# Nanobody design against a Mucilaginibacter WapI family immunity protein

The target was a WapI family immunity protein from Mucilaginibacter.

Target sequence: MLNKIQNQIQDIDPDLKIGSLYLWVEGYTADNQIGQGDMAYLKAPTLLDSENMVIFSPTSQAPLFSIRKLLNDLVNVYNNIEIQQAIEFEPVDSEFSLSLKNNFGQILLVIRYNSWSHNTNLEFEERIDQSYLPAIIRDLEKILERFA

Starting nanobody, numbered sequentially along the chain: QVQLVESGGGSVQAGGSLRLSCAASGSTSSILAMGWFRQAPGKEREGVAALLFVNGRKYYANSVKGRFTVSLDNAKNTVYLQMNSLKPEDTALYYCAAAPLGPFRWSEPEDYDYWGQGTQVTVSA

All structures and effects on binding described here were computed, and none was tested experimentally.

## 1. L32D and G56L

Replacing L32 in CDR1 with aspartate and G56 in CDR2 with leucine was computed to be unfavorable. L32 had rested against target F56, while G56 only grazed target Q10. The candidate had no reliable pose, so its contacts were unknown. A charge beside an aromatic ring may have been costly, as may the loss of a flexible glycine.

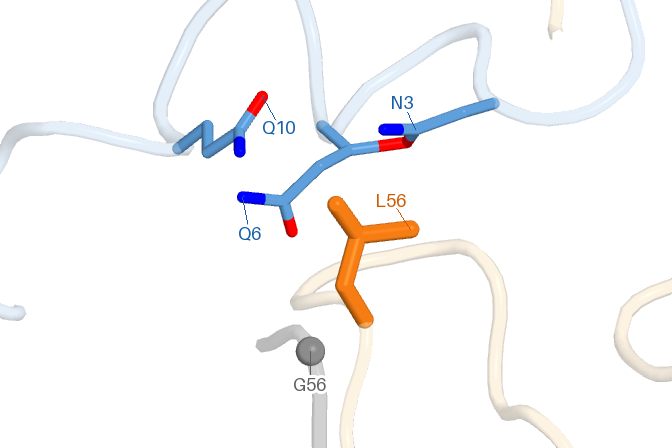
G56L near target N3, Q6 and Q10, with the old side chain gray, the new one orange and target residues blue. In every panel, a dashed line is a polar contact in that particular model; the text counts only contacts that most of the models share.

## 2. L52A and R57I

With L52A and R57I, both in CDR2, the modelled interface deteriorated sharply. L52 had packed against target V54, and R57 had formed a salt bridge with target D49. No dependable pose emerged, but alanine has less reach than leucine and isoleucine cannot pair with a carboxylate, so either could have contributed.

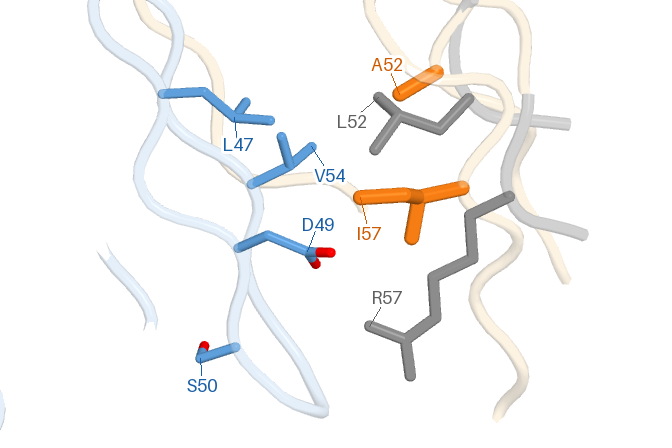
L52A and R57I with target L47, D49 and V54.

## 3. S29A and R105F

The combination of S29A in CDR1 and R105F in CDR3 was computed to be unfavorable. S29 had lightly touched target K4 and I5, and R105 had lain against target M53. Phenylalanine can pack well with methionine, but this candidate could not be placed with confidence, leaving the cause unclear.

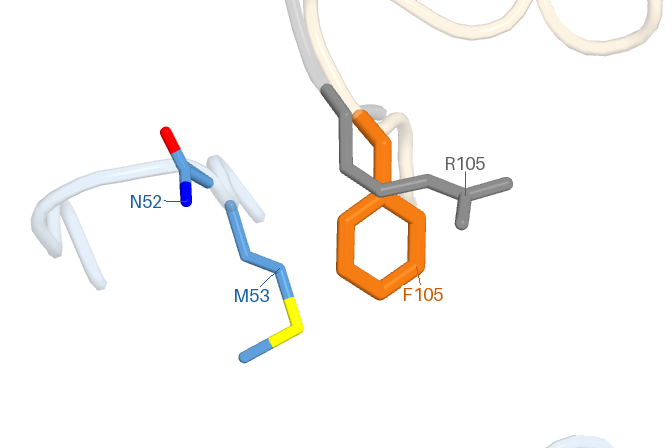
R105F beside target N52 and M53.

## 4. M34V

M34V in CDR1 improved the modelled interface and became the working design. Methionine had only brushed target I5, whereas valine packed against target L2, as did binder A24 and I31. Binder L52 also gained target L47, although binder V54 lost its packing with target I9 and L47 and its backbone hydrogen bond to Q10. The shorter side chain may have let the target's N-terminus settle into a hydrophobic cluster.

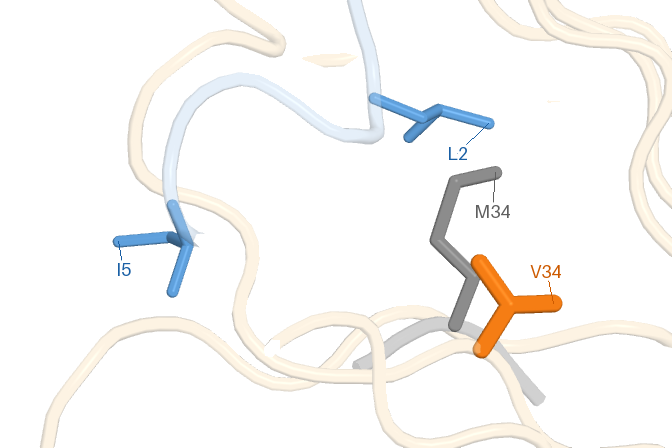
M34V with target L2 and I5.

## 5. T28I and N55G

Together, T28I in CDR1 and N55G in CDR2 were computed to be favorable, and both entered the working design. T28 had packed on target L2 and hydrogen-bonded to the backbone of M1; isoleucine traded that bond for packing against both residues. N55 had leaned on target I12, while glycine only skimmed I9, Q10, I12 and W24.

Binder V54, R57 and L101 gained contacts with target Q6, Y22 and F56, respectively, and binder N74 lost its packing on target N3. This candidate alone could not apportion the credit.

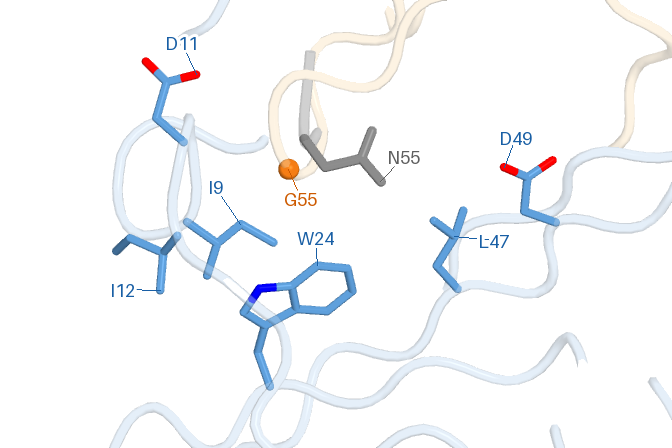
N55G among target I9, I12, W24, L47 and D49.

## 6. G55N

When G55N restored the CDR2 asparagine, the modelled interface deteriorated. Like glycine, asparagine made only glancing contacts, here with target I12 and L47. Binder N74 gained packing and a hydrogen bond at target N3, but binder V54 lost target Q6 and R57 lost target Y22. This reversal isolated a benefit of glycine, whose small size or backbone freedom probably helped its neighbors reach the target.

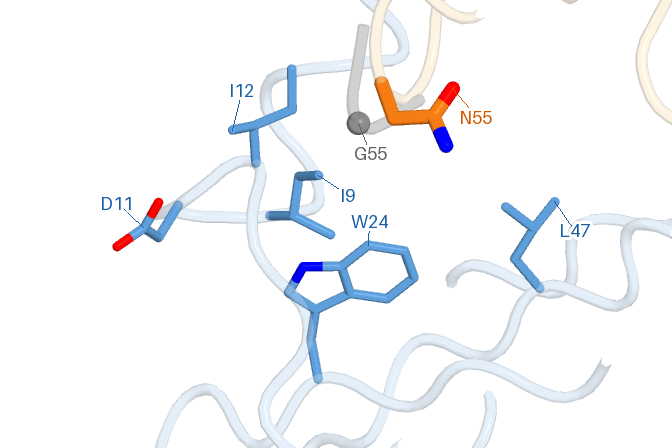
G55N near target I12, W24 and L47.

## 7. P103L and F104I

The adjacent CDR3 replacements P103L and F104I were computed to be strongly unfavorable. P103 had nestled against target I55, Y113 and H118; leucine kept I55 and reached M53 but left the other two. I104 preserved the backbone hydrogen bond to target V54 without phenylalanine's packing there. Binder S29, I31 and L72 also lost contacts at the target's N-terminus. Hydrophobicity alone apparently could not substitute for the shape of this pair.

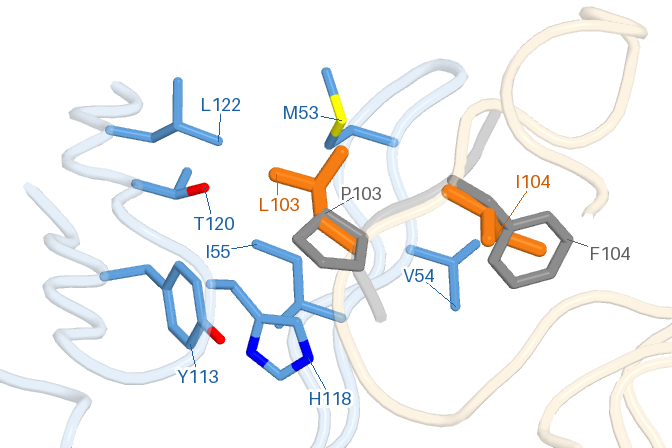
P103L and F104I with target M53, V54, I55, Y113 and H118.

## 8. L32H and L101I

The modelled interface deteriorated substantially with L32H in CDR1 and L101I in CDR3. Both leucines had packed on target F56, which the more polar histidine scarcely reached. I101 kept target P58 and made a backbone hydrogen bond to H118, but lost I5 and F56. Binder S29, L72 and N74 lost contacts with target K4 or N3 as well. Uncovering F56 from two sides was a plausible cause.

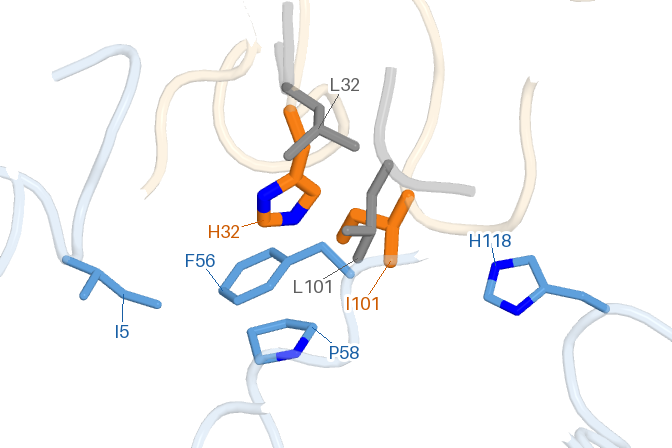
L32H and L101I around target I5, F56, P58 and H118.

## 9. F53W and F104R

F53W in CDR2 combined with F104R in CDR3 was computed to be highly unfavorable. F53 had packed against target L2 and N3, and F104 had both packed on target V54 and bonded to its backbone. Without a trustworthy pose, crowding by tryptophan and a charge on a nonpolar patch remained only possible explanations.

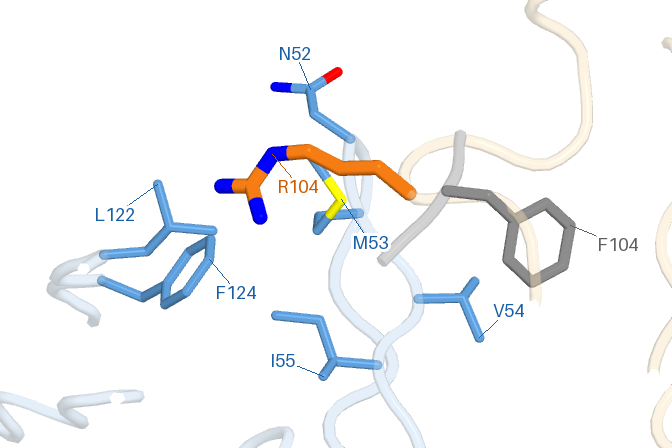
F104R laid onto the earlier design's pose, near target M53, V54 and I55.

## 10. P103H and F104I

Pairing P103H with F104I in CDR3 made the modelled interface deteriorate severely. The pose was too uncertain to show what became of proline's contacts with target I55, Y113 and H118, or phenylalanine's with target V54. Proline may have held the loop in shape against this strand, but F104I was also present in candidate 7 and could have driven both results.

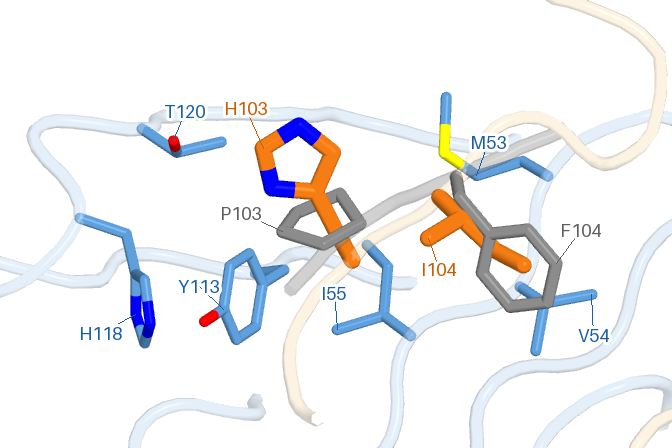
P103H and F104I with target V54, I55, Y113 and H118.

## 11. I31W and F53K

I31W in CDR1 and F53K in CDR2 were jointly computed to be unfavorable. Both original residues had packed on target L2, and neither replacement did. W31 instead made a backbone hydrogen bond to target Q6, while K53 lay against Q6 and hydrogen-bonded to N3, where F53 had packed. Binder A24 and I28 also lost L2, and I28 lost target M1. The new polar contacts seemingly did not repay the loss of the hydrophobic cluster.

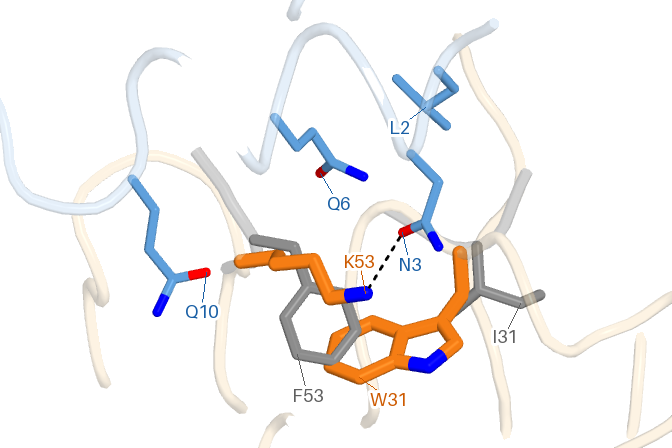
I31W and F53K near target L2, N3 and Q6.

## 12. L101W

On its own, L101W in CDR3 caused the modelled interface to deteriorate. Tryptophan retained leucine's contacts with target F56 and P58 but lost I5. Binder A24 and I31 came away from target L2, and S29 from target K4, suggesting that the large ring displaced the target's N-terminal segment.

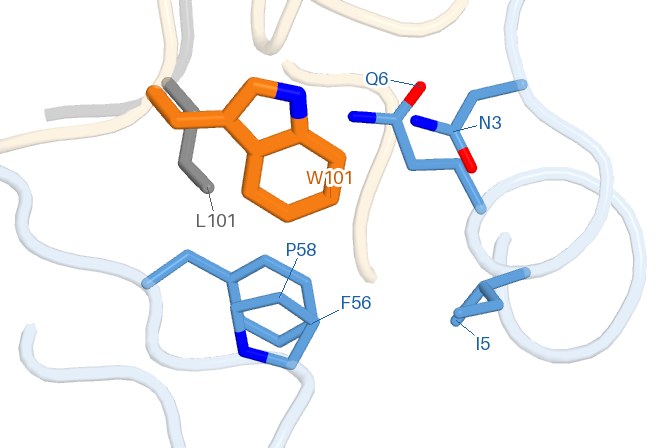
L101W with target I5, F56 and P58.

## 13. L101I and R105K

Two conservative CDR3 replacements, L101I and R105K, were computed to be unfavorable. Lysine matched arginine's packing on target N52 and M53. Isoleucine kept target I5 and formed a backbone hydrogen bond to H118, but gave up F56 and P58, and binder L72 lost target N3. The contacts pointed toward isoleucine's earlier branching as the problem, although its effect was not isolated.

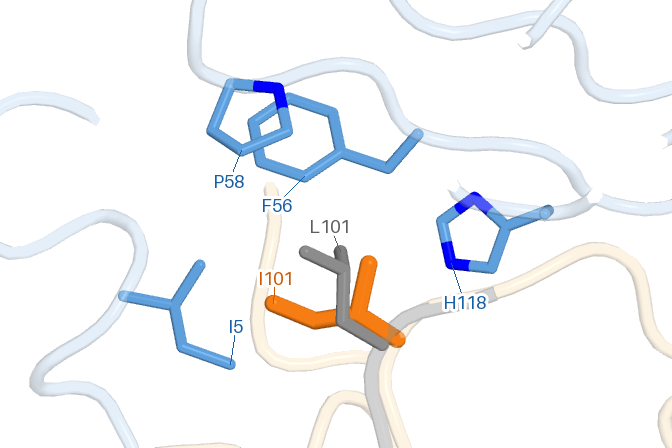
L101I with target I5, F56, P58 and H118.

## 14. L101S

The modelled interface deteriorated with the single CDR3 replacement L101S. Serine lost leucine's packing on target I5, F56 and P58 and merely grazed H118. Binder I28 and F53 picked up target I5, but A24 lost target L2 and I28 lost both M1 and L2. Since larger, smaller and differently branched residues all missed part of this patch, leucine appeared to have the size and shape to span it.

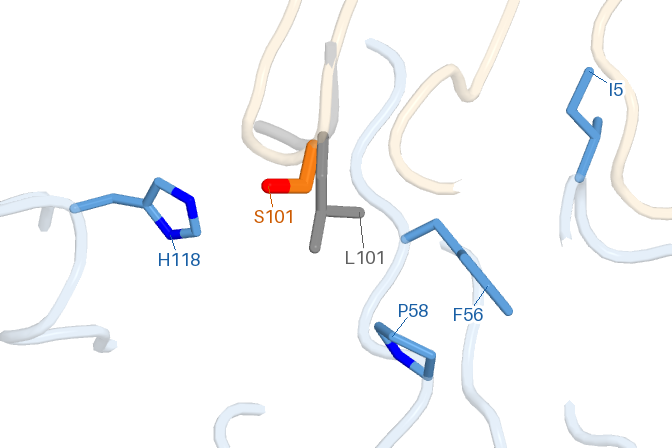
L101S with target I5, F56, P58 and H118.

## 15. F53V and G55L

The CDR2 pair F53V and G55L was computed to be markedly unfavorable. V53 kept target L2 and exchanged packing on N3 for a backbone hydrogen bond. L55 packed on target W24 and F56, where glycine had offered little. Binder V54, R57 and N74 gained contacts too, but L52 lost target L47 and V54, and binder V54 lost target Q6. As with asparagine, a side chain at 55 may have shifted the loop, though F53V could have shared the blame.

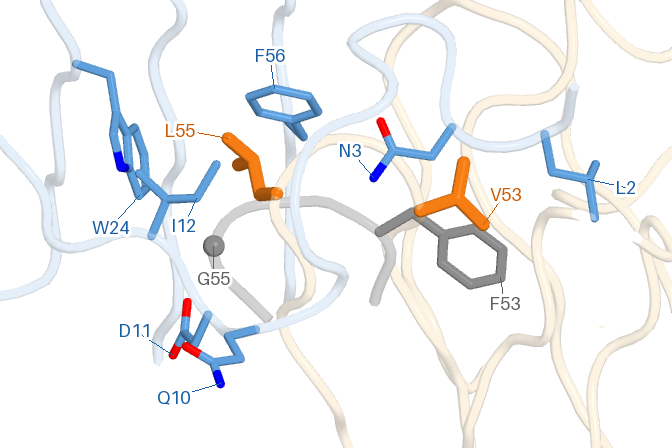
F53V and G55L with target L2, N3, W24 and F56.

## 16. I28L and R105L

With I28L in CDR1 and R105L in CDR3, the modelled interface deteriorated greatly. L28 held target M1 but lost L2, while L105 kept arginine's packing on target N52 and M53. Binder A24 and I31 also lost L2, and S29 lost target K4. New contacts from S29 to target N3 and R57 to target L47 did not compensate. A loosened L2 cluster was a possible cause, but the contacts did not reveal what removing the charge at 105 cost.

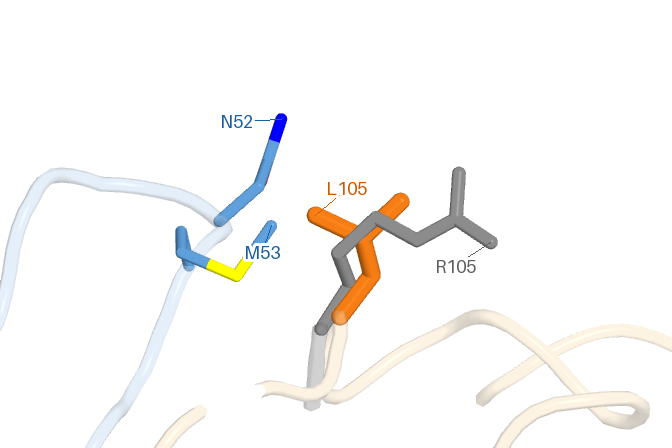
R105L beside target N52 and M53.

## What this target wants from a binder

The best design was candidate 5, carrying T28I, M34V and N55G. It was computed to be much more favorable than the start, with moderate confidence in its interface.

Final sequence: QVQLVESGGGSVQAGGSLRLSCAASGSISSILAVGWFRQAPGKEREGVAALLFVGGRKYYANSVKGRFTVSLDNAKNTVYLQMNSLKPEDTALYYCAAAPLGPFRWSEPEDYDYWGQGTQVTVSA

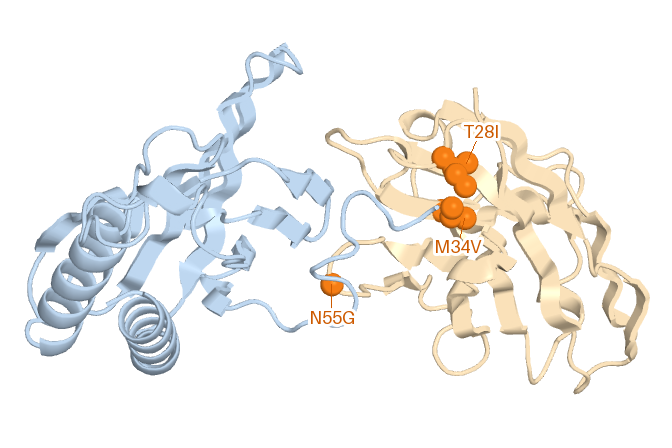
The final complex, with the target pale blue, the binder pale orange and the side chains that differ from the start as orange spheres.

The predictions favored a hydrophobic cradle for target L2, built from binder A24, I28, I31 and F53, with compact valine at 34 and framework L72, N74 and N77 also holding the N-terminus. They favored leucine at binder 101 to span target I5, F56 and P58, and glycine at 55, apparently to let CDR2 seat itself. Positions 34, 55 and 101 had the clearest evidence, since each was changed alone.

Paired replacements gave weaker support for keeping the remaining binder contacts: nonpolar L32 on target F56, L52 on target L47 and V54, and positively charged R57 at target D49, which Y59 also hydrogen-bonded. In CDR3, the models preferred rigid P103 against target I55, Y113 and H118, aromatic F104 along target V54, and R105 beside target N52 and M53.

The predictions argued against polar or charged residues on the hydrophobic patches, extra bulk at 55 or 101, and treating leucine and isoleucine as interchangeable. New hydrogen bonds generally did not rescue candidates that gave up packing around target L2 or F56.